Interviewer: What is the target, and where does the binder sit?

Designer: It is a bacterial plasmid stabilization protein, and the binder, a nanobody, sits on a mostly helical face. All structures and outcomes here are a model's predictions, plausible but unconfirmed by measurement.

Interviewer: The target sequence is: MRYVQWSHDALADLERQVITIAKDNPQAAHRVAKRIRATGDALAEFATGHPGRVSGTYEKSVTRLPYIIAYALSEDATVLTILHVIHTSRNWLADEWPE

The starting nanobody, numbered sequentially along its chain, is: EVQLLESGGGEVQPGGSLRLSCAASGSITDDDMMSWYRQAPGKQREWVSTIFFRGIAAYAESVKGRFTISRDNAKNTLYLQMSSLRAEDTAVYYCARLLEDPDNPDGGTLYWGQGTLVTVKP

Predicted complex (target, then binder):
């Protein structure tokens, strides 16, 4: 089992997603944030993502929600760092993070 | 049964400060997501702030920089520190907690307290 940490960028992404949803649907904001967190934390036991569009990263889709979690592993694979939470409607290119 | 009890509301002058508390009937952990909402008379309930795991917080734009959400897990209490209060902050403030539902784990149930009234004098 590996240690999962959330980068500053990933936390900022999550905050932005909550703000966007909470304006119109408070209940949905709670559920979405909880599911994104749970998906990221579950990578500690099962790092089930696929190789990502940015070299050296992996991507894990949040089941039945339009979000992807991008992450990287430490050299010895004992630490998993969540790098970004990305809405799947964003266009983004290989080796570039969406804005 | 899930119970949330708000307190700390009252009357305050513009520019003043109040601290709201929300006592939860069960243990609060870093895994809990808890929120503050508010409802002015005749208006829909609106989101104010949410605290996430590790103390990460999000705020509605209208309160950002003036309100601070926090919690004390040992006391099972959520807080909202309000400063620079304005007349438009007058509302009943509610805390909310999402709990898992064994019969619907993806849905969960959002639980509400009874509310505490904050009045900012004109």
């Amino acid at each position: 089992m590996r240690y999962v940490q959330w980068s500053h960028d990933a936390l900022a992404d999550l905050e932005r997603q909550v703000i966007t949803i909470a304006k119109d649907n408070p209940q949905a904001a709670h559920r979405v944030a909880k599911r994104i967190r749970a998906t990221g934390d579950a990578l500690a036991e099962f790092a089930t993502g696929h190789p990502g569009r940015v070299s050296g990263t992996y991507e894990k889709s949040v089941t039945r929600l339009p979000y992807i979690i991008a992450y990287a592993l430490s050299e010895d694979a004992t630490v998993l760092t969540i790098l970004h939470v990305i809405h799947t409607s964003r266009n983004w290119l290989a080796d570039e993070w969406p804005e | 049964e899930v119970q949330l009890l708000e307190s700390g509301g009252g009357e305050v002058q513009p520019g003043g400060s109040l601290r709201l508390s929300c006592a939860a009937s069960g243990s609060i952990t870093d895994d809990d997501m808890m929120s503050w909402y508010r409802q002015a008379p005749g208006k829909q309930r609106e989101w104010v702030s949410t605290i996430f795991f590790r103390g990460i917080a999000a705020y509605a734009e209208s309160v950002k920089g003036r309100f601070t959400i926090s919690r004390d897990n040992a006391k099972n209490t959520l807080y909202l520190q309000m400063s620079s209060l304005r007349a438009e902050d007058t509302a009943v403030y509610y805390c909310a907690r999402l709990l898992e539902d064994p019969d619907n784990p993806d849905g969960g149930t959002l639980y509400w307290g009874q509310g505490t009234l904050v009045t900012v004098k004109p």

In the binder's CDR3 loop, L98 rests against target H30. I'm curious whether L98P is predicted to hold the target more firmly.

Designer: No, just as firmly. Proline keeps that contact and binder Y37 also reaches H30, so the full leucine seems unnecessary. Only improvements are carried forward, so L98 stays.

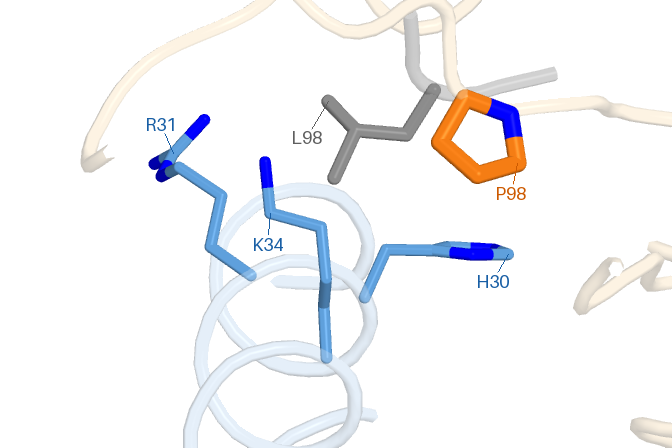
L98P with target H30, R31 and K34, showing the old side chain in gray, the new in orange and target residues in blue. In every panel, a dashed line is a polar contact in that particular model; a bond that most other predictions lack is treated as absent in the text.

Interviewer: Binder E100 lies against target K34 and forms a salt bridge with it. Should E100D go into affinity maturation?

Designer: It's optional; predicted binding is unaffected. The shorter acid keeps the bridge, which may be all that is needed. Binder K64 loses its bridge to target E15.

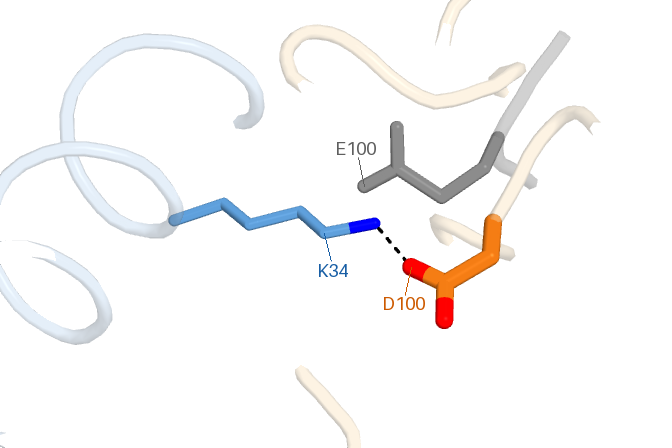
E100D beside target K34.

Interviewer: Binder A96 has no stable contact with the target. Does A96S strengthen predicted binding?

Designer: No, it stays about the same. Serine only grazes target H30, probably too little to matter.

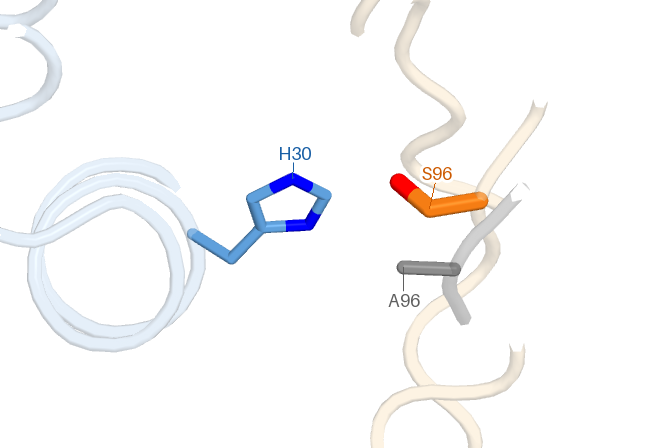
A96S near target H30.

Interviewer: Binder L110 leans on target Q27 and H30. Should we expect L110F to bind worse?

Designer: No, about the same in the model. Phenylalanine keeps Q27 but leaves H30, suggesting that another large hydrophobic side chain can serve here.

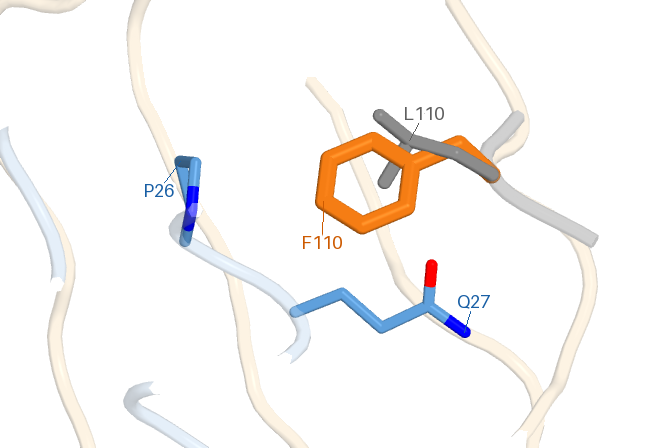
L110F with target P26 and Q27, the old binder overlaid on the new pose.

Interviewer: In CDR2, binder A58 touches target E15. Does modelled binding survive A58G?

Designer: Yes, intact. Glycine just brushes target E15 and I19, while binder M33 gains target A29. The lost methyl group appears to contribute little.

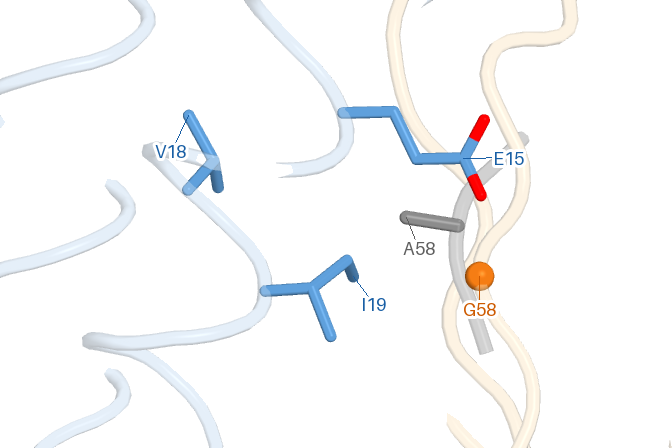
A58G with target E15, V18 and I19.

Interviewer: Binder A57 skims target E15. Might A57K be expected to bind more poorly?

Designer: No, binding should be similar. Despite its opposite charge, lysine also only skims E15, which may explain the lack of effect. Elsewhere, binder D106 gains a salt bridge to target R35.

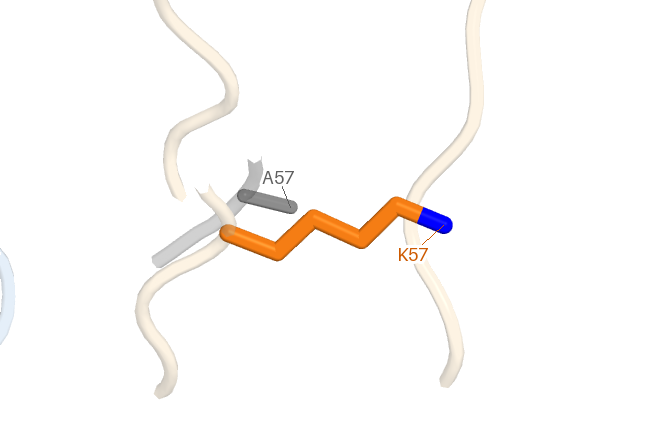
A57K, with no target residue close enough to draw.

Interviewer: In CDR1, binder M33 contacts target H30, A33 and K34. Does M33N give a firmer predicted hold?

Designer: No, an equally firm one. The shorter, polar asparagine keeps only H30. New contacts may compensate: binder I56 meets target L14, and binder D106 bonds with target R31 and R35.

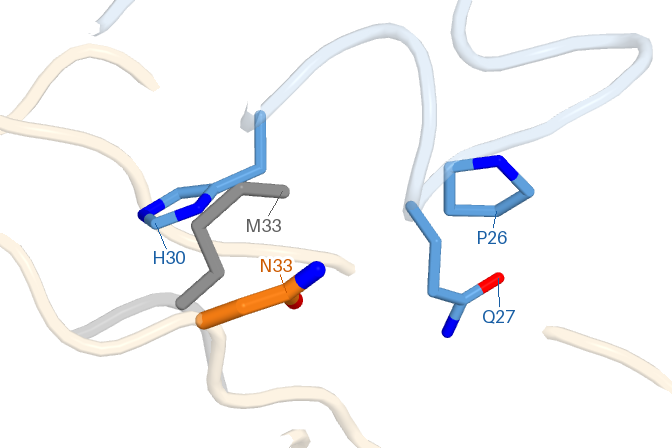
M33N with target P26, Q27 and H30, the old binder overlaid on the new pose.

Interviewer: Back at binder L98, which rests on target H30, should L98V go into affinity maturation?

Designer: Yes, it is predicted to boost binding, and this becomes the best design so far. Valine touches target P26 and Q27 as well as H30. In the binder's framework, Y37 gains a hydrogen bond to the backbone of target A22 and W47 reaches target K23, though S35 loses its bond to target H30. Valine's compact, branched shape may let the surfaces settle together in a way leucine and proline don't.

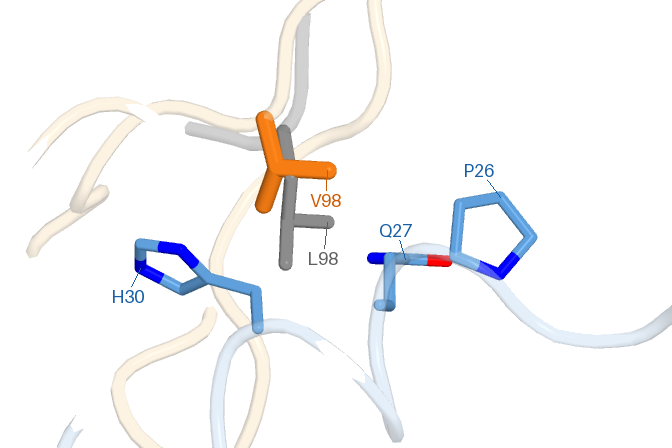
L98V with target P26, Q27 and H30, the old binder overlaid on the new pose.

Interviewer: With V98 in place, binder E100 still pairs with target K34. Does E100D strengthen computed binding here?

Designer: No, it stays about the same. Aspartate keeps the packing and salt bridge and adds a hydrogen bond to target H30. Either acid seems adequate, and E100 remains.

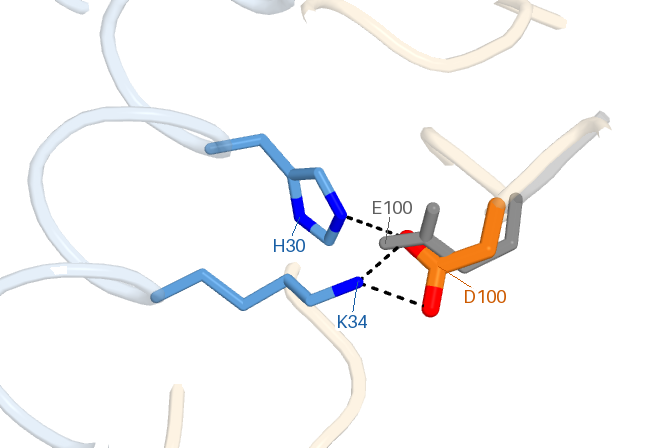
E100D with target H30 and K34.

Interviewer: Binder L110 now lies against target P26 and Q27. Should L110K bind worse than the best design so far?

Designer: Yes, far worse by prediction. The model finds no reliable placement for the binder, so there are no new contacts to interpret. Since phenylalanine is tolerated in the starting design, the likely problem is putting a charge where hydrophobic packing is needed.

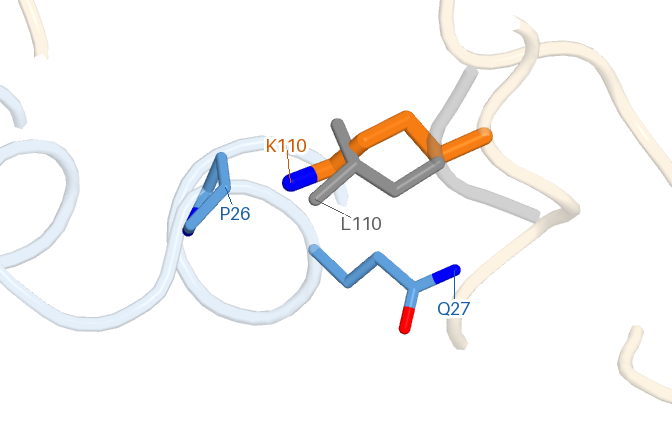
L110K with target P26 and Q27.

Interviewer: Binder G108 makes a backbone hydrogen bond to target Q27. Does predicted binding survive G108S?

Designer: Yes, intact. Serine keeps the bond, presumably because it doesn't depend on the side chain.

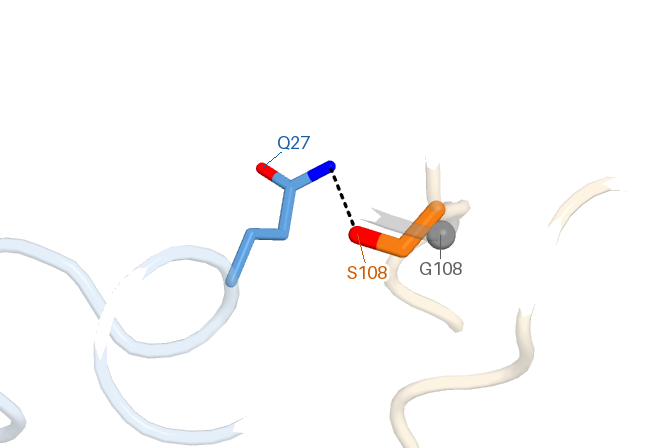
G108S beside target Q27.

Interviewer: Binder A57 still only skims target E15. Might A57D be expected to bind more poorly?

Designer: No, binding should be similar. Aspartate hardly meets E15 either. With both charges tolerated, this position probably lies outside the working interface.

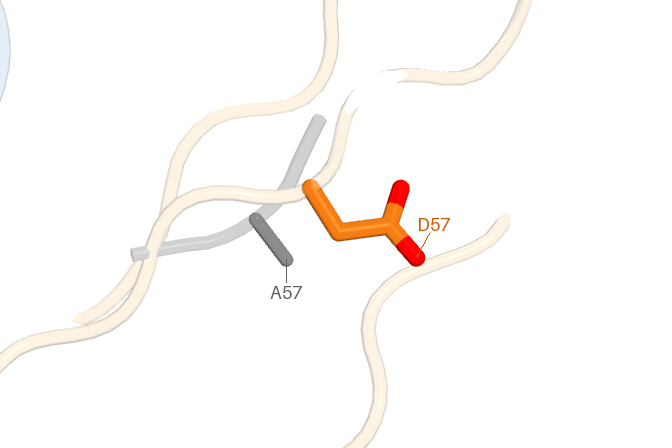
A57D, with no target residue near enough to show.

Interviewer: Binder G107 lightly brushes target Q27 and H30. Would G107D leave the target more firmly bound in the model?

Designer: No, just as firmly. Aspartate forms a salt bridge with target R31, and binder P105 gains a backbone hydrogen bond to target K34. Such polar contacts may only repay the cost of shedding water.

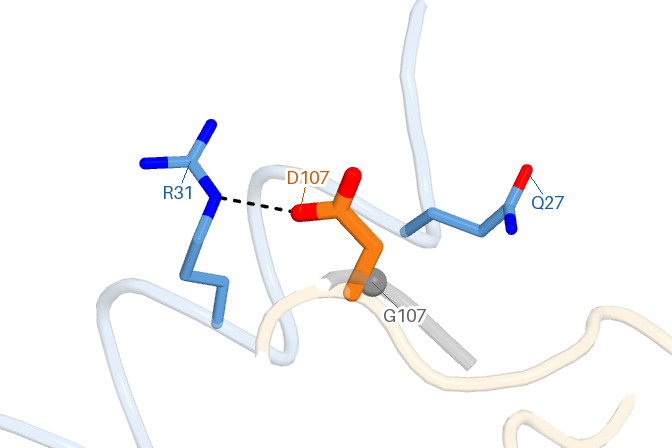
G107D with target Q27 and R31.

Interviewer: Binder D106 has a salt bridge to target R35. Should D106E go into affinity maturation?

Designer: It's optional; computed binding seems unaffected. Glutamate keeps the bridge and lies against target R31, so the extra length apparently adds little. The best design so far still carries only L98V.

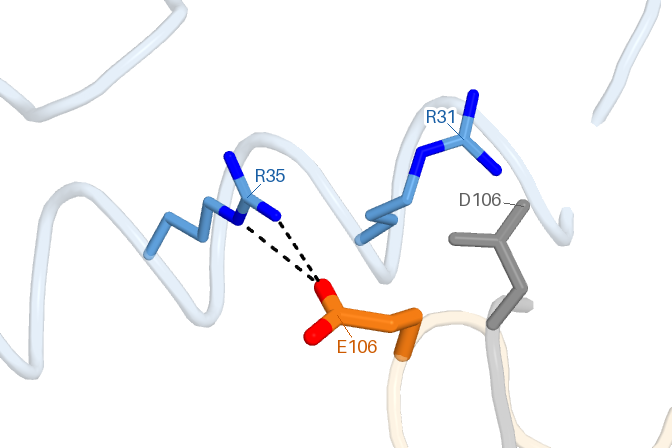
D106E with target R31 and R35.

Interviewer: In CDR2, binder F52 sits against target L14, V18 and A33. Does F52A strengthen predicted binding?

Designer: Yes, it does, making L98V+F52A the best design so far. The binder shifts, and alanine meets target E15. Binder T50 reaches target I19, binder R54 gains a backbone hydrogen bond to target E15, and the salt bridge to target R37 passes from binder D31 to D30. The gain may come from this repositioning more than from alanine's own contact.

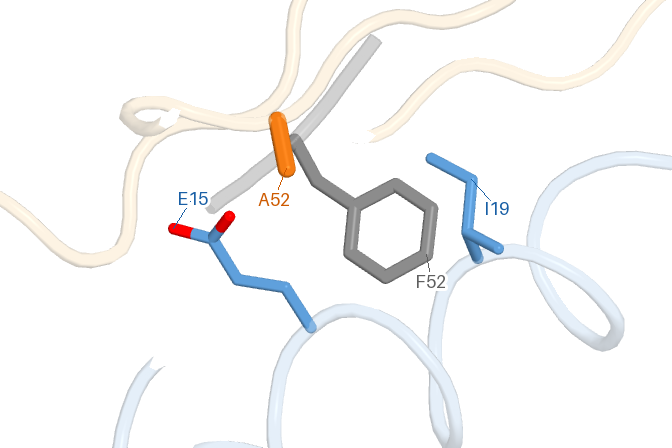
F52A with target E15 and I19, the old binder overlaid on the new pose.

Interviewer: In this pose, binder F53 only grazes target E15. Should we expect F53A to bind worse?

Designer: Yes, far worse in the model. Alanine settles against E15, but binder D30 loses its bridge to target R37 and binder R54 loses its backbone bond to target E15. The ring's own slight contact doesn't explain so large a drop; perhaps it supports the loop's shape.

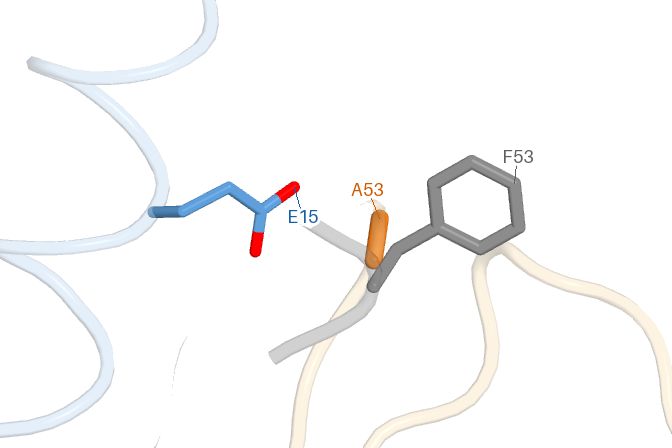
F53A beside target E15.

Interviewer: Binder R54 touches target L11 and E15, holding E15 through a salt bridge and a backbone hydrogen bond. Does predicted binding survive R54L intact?

Designer: No, it weakens, so R54 stays. The pose shifts, and leucine lies against target W6 and L11. That hydrophobic packing apparently fails to replace the polar bonds to E15.

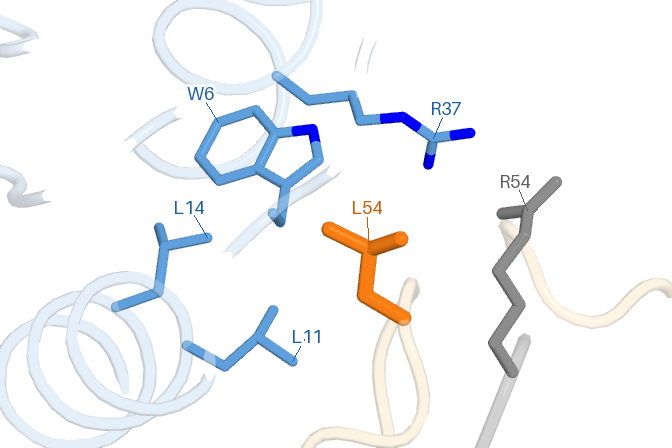
R54L with target W6, L11, L14 and R37, the old binder overlaid on the new pose.

Interviewer: Binder A52 rests on target E15. Might A52Y be expected to bind more poorly?

Designer: No, it is predicted to bind better, and it is kept. Tyrosine contacts target I19, A33 and R37, and hydrogen-bonds to R37. Binder D31 regains its bridge to R37, binder M33 returns to target H30, and binder Y37 again bonds to target A22, although binder R54 loses its backbone bond to target E15. Since alanine outperforms phenylalanine, bulk alone is an unlikely explanation. Tyrosine's hydroxyl may anchor the ring in a more favorable place.

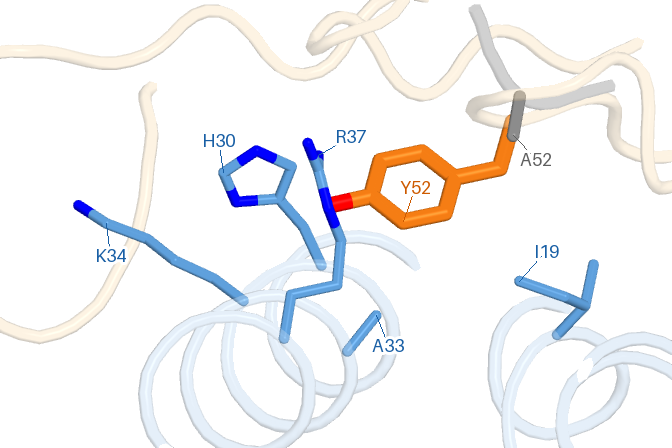
A52Y with target I19, H30, A33, K34 and R37, the old binder overlaid on the new pose.

Interviewer: Which design is best overall?

Designer: Relative to the start, it is F52Y+L98V. It is predicted to bind far better, with a confidently modelled interface.

Its sequence is: EVQLLESGGGEVQPGGSLRLSCAASGSITDDDMMSWYRQAPGKQREWVSTIYFRGIAAYAESVKGRFTISRDNAKNTLYLQMSSLRAEDTAVYYCARVLEDPDNPDGGTLYWGQGTLVTVKP

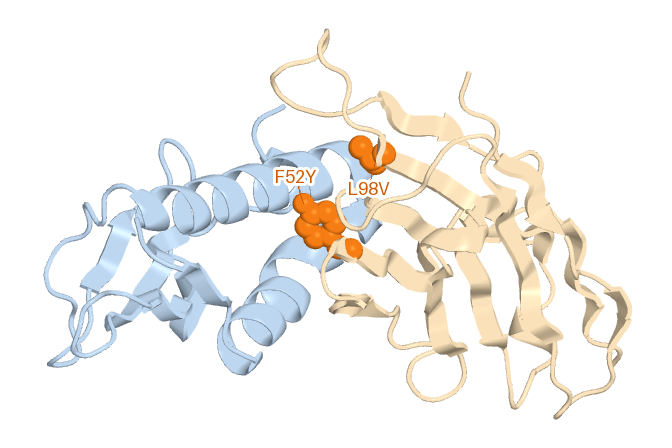
The whole final complex, with the target pale blue, the binder pale orange and side chains that differ from the start as orange spheres.

Interviewer: What does this target want from a binder?

Designer: The predictions favor hydrophobic packing in two regions. Around target P26, Q27 and H30, they favor compact valine at binder position 98 and a large nonpolar residue at 110. In CDR2, they favor tyrosine at 52, which both packs and hydrogen-bonds to target R37, and keeping phenylalanine at 53, which joins binder I56 over target L11 and L14. Binder Y37, W47 and T50 cover the stretch around target A22, though no mutation tests them.

Acidic binder residues at 31, 100 and 106 pair with target R37, K34 and R35, respectively, and either acid serves at 100 and 106. Adding charge at binder 57 or 107 brings no predicted gain.

The predictions argue against lysine at binder 110, alanine at 53 and leucine at 54, although the last two are tested only alongside A52. They also favor rechecking the whole pose after each mutation, because a residue's direct contacts can understate its importance.